The target was a bacterial protein of the DinB superfamily. Its binding site was a largely helical surface, where leucine, valine and phenylalanine side chains lay alongside histidines, basic residues and several loops.

Target sequence: MLDLPPPTADTPTLDDLIEAIDRLDPGTVPAWGKLNAASMLEHCARFVDLYLGRLTVSRPVRIMARLLGPLFLKRVLAKSPTATPRNLRTLGEIQVSPSAAAAFEPAAERLRSGLFELKGLSGVCRHVLYGQVEAETLKALVRHHTAHHFHQFGLL

Starting design, an 83-residue minibinder with three helices: PLSEEERERRLKRRRKRLMVRVAAAVLAALRRRQRSSGGRTPEETRRIRRAIRAIRAFLAALLSSDDDDDAYYYFFYMIANLP

Structure prediction before any mutation:
């Protein structure tokens, strides 16, 4: 079972993140990277869907995540989601995978709905990549990921 | 005896080598799937292509990075782009 430390104190709650969606404007420009507001929302929603078991990845990618995740997720949660490593900003420009088809309102609603559903989880859950995990661990990882991108867009 | 700084540096290099080997193996497996014929939908083909592009970029970042802590964050954020 994957056992991770709690997230940093400044990591927003799921409710904080749901509320923050309403402050995002479709024309908001990120502080770095090549995502636009709609593609950022779609990206975050896909991360939530992956953690809810609604999205699949190819087997080689799943194996990589299973092997690397336990080594590194503890270190991810130990740092603030708003701390922006210098290398990550540079890599974000290289790794932008814009969703040309992303529409702002459907993406916002998808993310809001996913975060709300995640909030309702309790007990031990099955993660497609990491096996059995506490619901609070799933929530912590999503909170960190979503907060990082919301910070990227000035929402935090 | 090695200093704490030198010991930590050796551990970082070992972790980086592991990450590179894992990423390279994943890339090889994805390329094998891409080359195999038959049975794949257009959606599956696009998914494999996107995964290959993402793993190649991740591997390039690992090989160009001097600080493997940043690579940990890159992996975490990249996984959401791989579906």
């Amino acid at each position: 079972m994957l056992d991770l430390p709690p997230p940093t104190a400044d990591t927003p709650t799921l409710d904080d993140l749901i509320e923050a969606i309403d402050r995002l404007d479709p024309g908001t420009v990120p502080a770095w990277g090549k995502l636009n507001a709609a593609s950022m929302l779609e990206h975050c929603a896909r991360f939530v869907d992956l953690y809810l078991g609604r999205l699949t990845v190819s087997r080689p990618v799943r194996i990589m995540a299973r092997l690397l995740g336990p080594l590194f997720l503890k270190r991810v949660l130990a740092k603030s989601p708003t701390a922006t490593p210098r290398n990550l900003r540079t890599l974000g420009e290289i790794q932008v995978s814009p969703s040309a088809a992303a529409a702002f309102e459907p993406a916002a609603e998808r993310l809001r709905s996913g975060l709300f559903e995640l909030k309702g989880l309790s007990g031990v859950c099955r993660h497609v990549l990491y096996g059995q995990v506490e619901a609070e661990t799933l929530k912590a990882l999503v909170r960190h990921h979503t907060a990082h991108h919301f910070h990227q867009f000035g929402l935090l | 005896p090695l200093s704490e700084e030198e010991r930590e540096r050796r551990l970082k290099r070992r972790r980086k080598r592991l990450m590179v080997r894992v990423a390279a193996a994943v890339l090889a497996a994805l390329r094998r799937r891409q080359r195999s014929s038959g049975g794949r939908t257009p959606e599956e083909t696009r998914r494999i292509r996107r995964a290959i592009r993402a793993i190649r970029a991740f591997l390039a970042a690992l090989l160009s990075s001097d600080d493997d802590d940043d690579a940990y964050y890159y992996f975490f954020y990249m996984i959401a782009n791989l579906p």

All structures and outcomes reported here were predicted by a structural model, and none was verified by measurement.

Round 1 combined Val22Phe and Ala80Leu. In the binder's first helix, Val22 had rested against target Met64 and Leu68, while Ala80, in the third, had touched target Phe47. Grafting the pair onto the starting design greatly loosened its predicted grip, and both were dropped. The variant could not be placed reliably on the target. Crowding by either larger side chain was a possible cause.

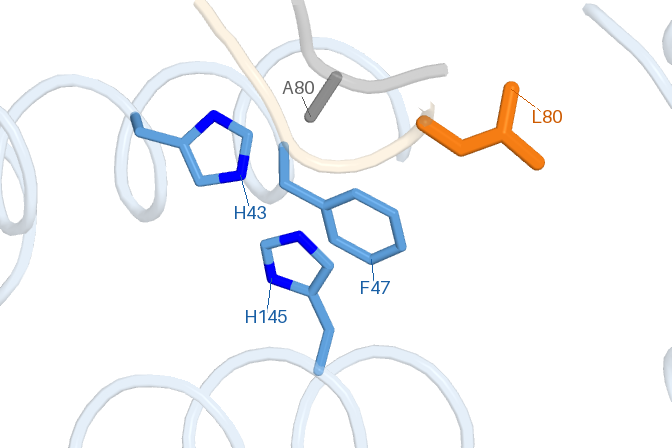
Ala80Leu, laid onto the earlier pose near target His43, Phe47 and His145, with the old side chain gray, the new one orange and target residues blue. Only one of the repeated predictions is pictured each time, with dashes for its possible hydrogen bonds; the description keeps to bonds found in a majority of the models.

Round 2 paired Ala51Glu with Tyr74Leu. Ala51, in the binder's second helix, had only grazed target Val61, and Tyr74, in the third, had leaned on target Leu88. The variant was predicted to perform far better and became the best design so far. Glu51 hydrogen-bonded to the backbone and side chain of target Ser58 and lay against Val61, while Leu74 met target Asn87, Leu88 and Leu91. A new polar anchor and a better-fitting nonpolar side chain may both have contributed.

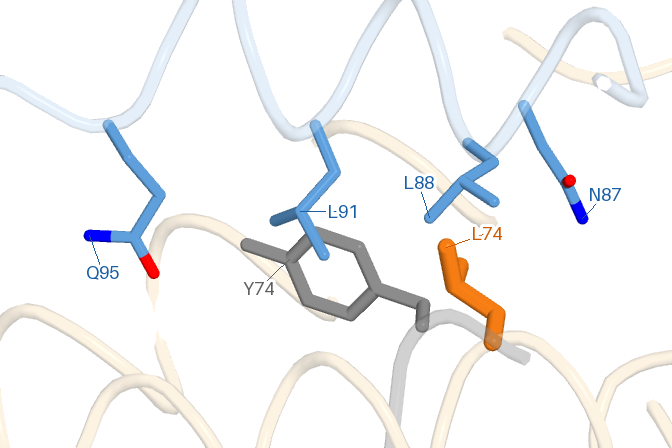
Tyr74Leu beside target Asn87, Leu88, Leu91 and Gln95.

Round 3 tested Arg15His and Glu51Ser. Arg15, in the binder's first helix, had sat near the like charge of target Arg75, and Glu51 had held target Ser58 and Val61. The computed verdict was neutral, and neither was kept. His15 touched target Phe72, and Ser51 retained a hydrogen bond to target Ser58 but lost the backbone bond and the Val61 contact. Either that remaining bond sufficed or the mutations offset each other.

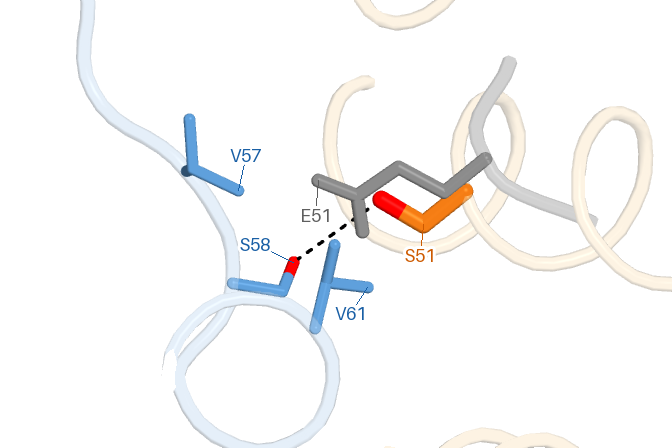
Glu51Ser beside target Val57, Ser58 and Val61.

Round 4 introduced Asn81Ser in the third helix, where the asparagine had touched target Gln95. The predicted binding outlook was neutral, so Asn81 stayed. Serine preserved the contact and added a hydrogen bond to the same glutamine, which may have been worth little more than the bonds to water it replaced.

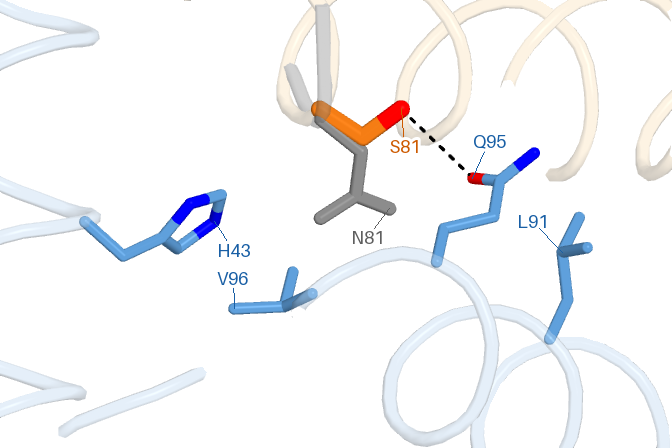
Asn81Ser beside target His43, Leu91, Gln95 and Val96.

Round 5 combined Ala61Val, in the second helix, with Ala80Gln. The alanines had contacted target Leu91 and Phe47, respectively. Modelled binding held steady, and the pair was set aside. Val61 additionally reached target Asn87 and Thr90, while Gln80 lay against target Phe47 and Tyr51 and hydrogen-bonded to Tyr130. Position 80 thus appeared to have room for a longer side chain, making size there an incomplete explanation for round 1.

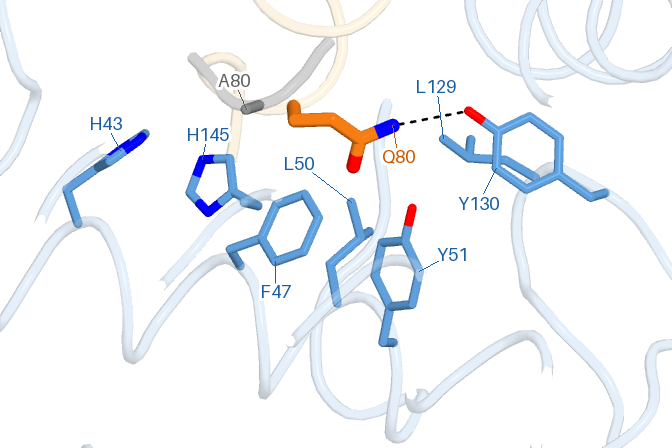
Ala80Gln among target residues including Phe47, Tyr51 and Tyr130.

Round 6 placed Phe58Trp in the second helix, at a position with no consistent target contact. Adding it to the best design so far left the predicted grip essentially unchanged, and it was not retained. The larger ring reached target Met64 and Leu68, but the contacts did not explain why this brought no benefit.

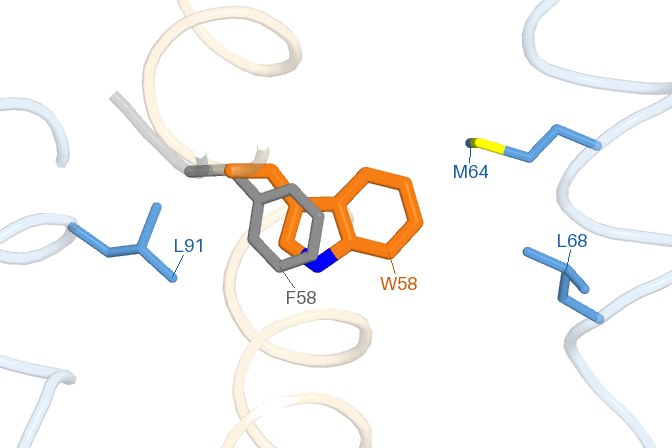
Phe58Trp beside target Met64, Leu68 and Leu91.

Round 7 joined Ala57Pro to Phe76Lys. Binder Ala57 had touched target Ile94 from the second helix, and Phe76, in the third, had nestled among target Phe47, Leu73, Val76, Leu141 and His145. The variant was predicted to perform worse and was discarded. Pro57 still met target Ile94, but Lys76 kept only target Val76 and His145. Putting a charge in a mostly nonpolar pocket was probably costly, although proline could also have strained its helix.

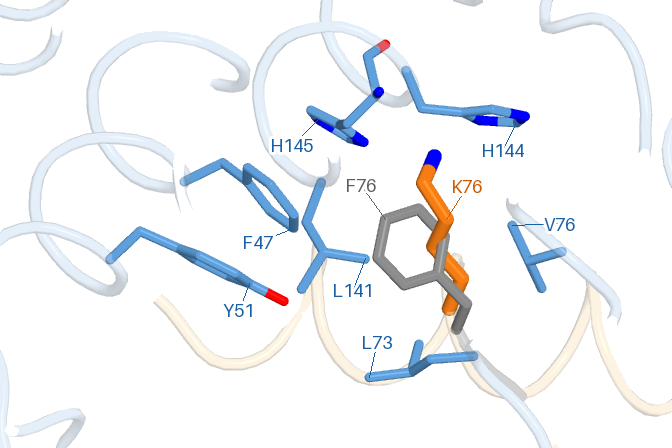
Phe76Lys among target residues including Phe47, Leu73, Val76, Leu141 and His145.

Round 8 tested Met19Ala with Tyr73His. Met19, in the binder's first helix, had brushed target Leu68, and Tyr73, in the third, had contacted target Val76, Lys79, Pro85 and His144. The computed verdict was a gain, and both were carried forward. Ala19 met target Phe72, and His73 lay against target Thr84 and Pro85. Binder Arg15 also reached target Phe72 and no longer sat close to Arg75. The smaller side chains may have let the helices settle more snugly, but their contributions could not be separated.

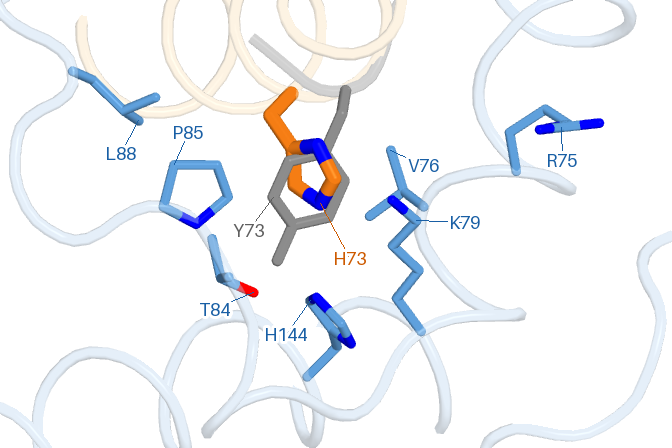
Tyr73His near target residues including Lys79, Thr84, Pro85 and His144.

Round 9 introduced Tyr72Pro early in the binder's third helix, where tyrosine had rested on target Phe72 and Arg75. The predicted binding outlook was positive, and the variant became the best design so far. Proline kept both partners. Elsewhere, binder Ser65 gained a hydrogen bond to target Asn87, while binder Glu8 lost a salt bridge to target Arg75 and binder Arg15 moved back beside that charge. These mixed changes offered no clear explanation, though proline may have usefully stiffened the backbone near the start of the helix.

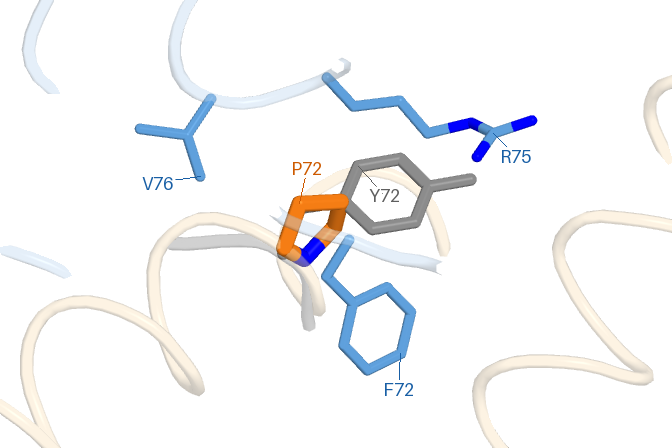
Binder Tyr72Pro beside target Phe72, Arg75 and Val76.

Round 10 examined Arg15Met. The arginine had lain against target Leu71, Phe72 and the similarly charged Arg75. Modelled binding stayed level, and Arg15 remained. Methionine kept all three partners without the charge, and binder Glu8 regained its salt bridge to target Arg75. Repulsion between the arginines therefore seemed to cost little.

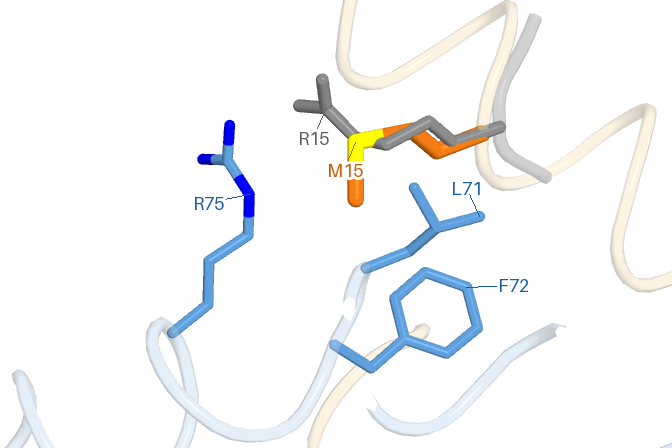
Arg15Met beside target Leu71, Phe72 and Arg75.

Round 11 made the mutation Tyr77Asn in the third helix, replacing a ring that had touched target Leu88, His145 and His148. Grafting it on left the expected grip about the same, and it was not adopted. Asn77 only skimmed target Gly92, while binder Leu74 picked up target Leu88. That shift may have compensated, or the ring may have mattered less than its contacts suggested.

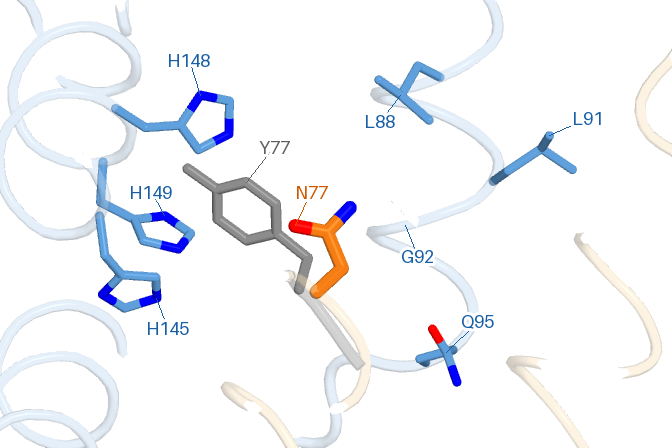
Tyr77Asn near target residues including Leu88, Gly92, His145 and His148.

Round 12 combined Glu51Met and Asp66Tyr. Glu51 had hydrogen-bonded to target Ser58 and touched Val61, whereas Asp66, in a binder loop, had made only glancing contact with target Asn87. The variant was predicted to perform far worse and was rejected. No dependable bound arrangement emerged. Methionine could not have reproduced the glutamate's hydrogen bonding, which serine had partly preserved, so loss of that anchor was a plausible cause. A disturbed loop was also possible.

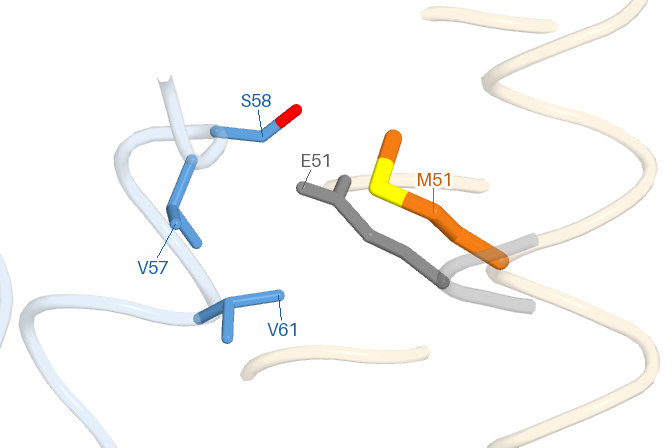
Glu51Met, laid onto the earlier pose beside target Val57, Ser58 and Val61.

Round 13 applied Asn81Ser to the updated design, in which Asn81 still touched target Gln95. The computed verdict was again neutral, and the asparagine stayed. Serine maintained the contact, this time without a hydrogen bond, suggesting that either small polar residue served equally well.

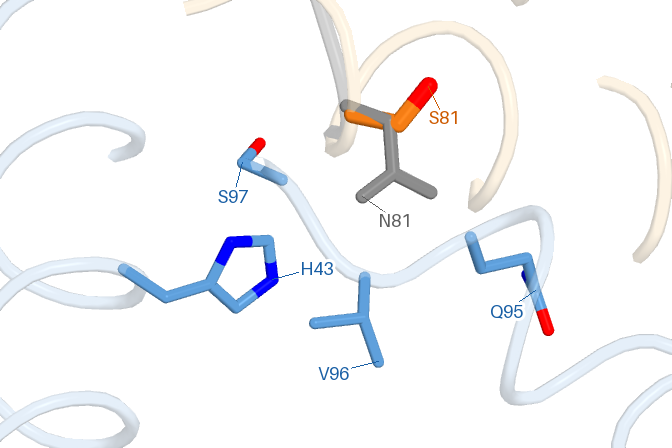
Asn81Ser beside target His43, Gln95, Val96 and Ser97.

Round 14 tested Leu18Phe in the first helix, where leucine had leaned on target Leu68. The predicted outlook for binding was neutral, and Leu18 was retained. Phenylalanine spanned target Leu67 and Leu68, but leucine apparently already covered this nonpolar patch adequately.

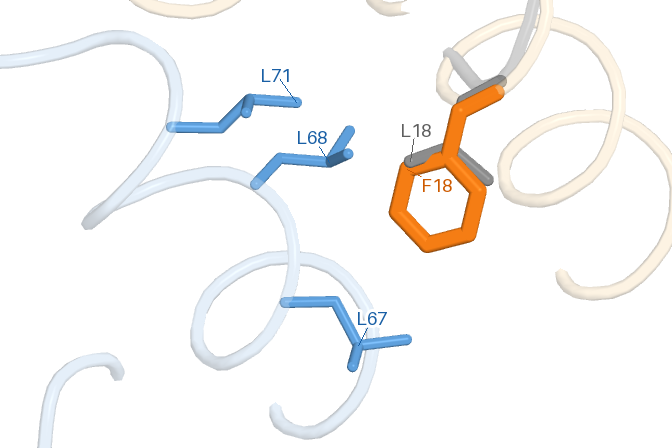
Leu18Phe beside target Leu67, Leu68 and Leu71.

Round 15 paired Ile48Leu with Ala80Ser. Ile48, in the binder's second helix, had scarcely reached target Ser58, and Ala80 had contacted target Phe47 and His145. Predicted binding held steady, and neither was kept. Leu48 made no lasting contact, and Ser80 retained both of alanine's partners, so the changes were probably too conservative to matter.

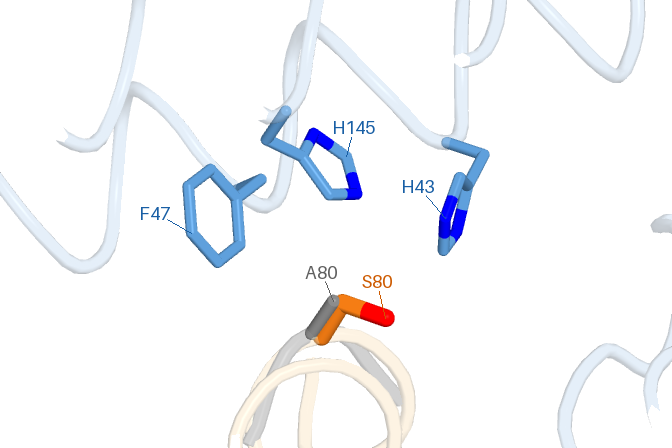
Ala80Ser beside target His43, Phe47 and His145.

Round 16 combined Arg15Leu with Asn81Ser. Arg15 had touched target Leu71, Phe72 and Arg75, and Asn81 had touched target Gln95. Adding the pair left the modelled grip much as it was, and both were set aside. Leu15 kept target Leu71 and Phe72, and Ser81 stayed against target Gln95. Once more, the charge at binder position 15 appeared unimportant.

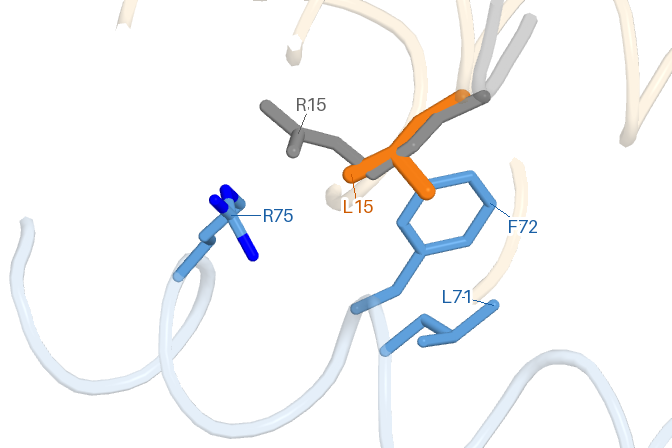
Arg15Leu beside target Leu71, Phe72 and Arg75.

The best design overall came from round 9 and carried Met19Ala, Ala51Glu, Tyr72Pro, Tyr73His and Tyr74Leu. It was predicted to bind far better than the starting design, and its interface was modelled with confidence.

Final sequence: PLSEEERERRLKRRRKRLAVRVAAAVLAALRRRQRSSGGRTPEETRRIRREIRAIRAFLAALLSSDDDDDAPHLFFYMIANLP

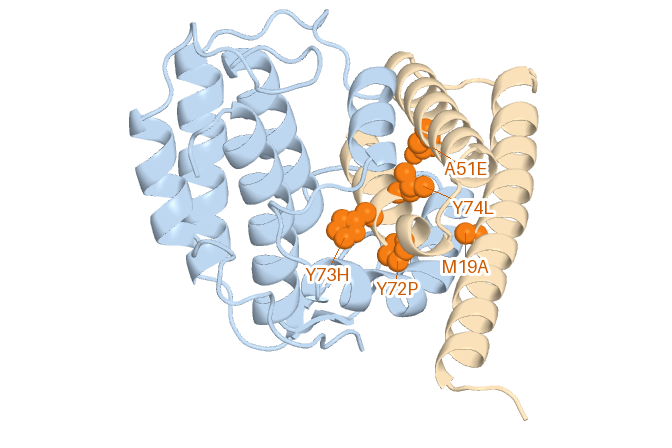
The whole final complex, with the target pale blue, the binder pale orange and the side chains that differ from the start as orange spheres.

Taken together, the predictions favored a nonpolar interface with a polar anchor. On the binder's third helix, aromatic Phe76 filled the pocket formed by target Phe47, Leu73, Val76, Leu141 and His145, and binder Phe75 covered target Leu68, Phe72 and Leu73. On the first helix, aliphatic Val22, Val26 and Leu30 covered the patch at target Pro60, Val61 and Met64. The largest predicted gain came with a hydrogen-bonding glutamate at binder position 51, facing target Ser58, together with leucine at 74, near target Leu91. Further gains came from alanine at binder position 19 paired with histidine at 73, and from proline at 72, the only beneficial mutation tested alone.

Binder positions 15, 18, 48, 58, 61, 77 and 81 tolerated the substitutions tried, and position 80 accepted serine or glutamine, but extra contacts there brought no predicted advantage. The models disfavored lysine at 76 with proline at 57, methionine at 51 with tyrosine at 66, and phenylalanine at 22 with leucine at 80. Although those mutations were tested only in pairs, they argued against charging the aromatic pocket, removing the hydrogen-bonding partner of target Ser58, or adding nonpolar bulk at 22 and 80 together.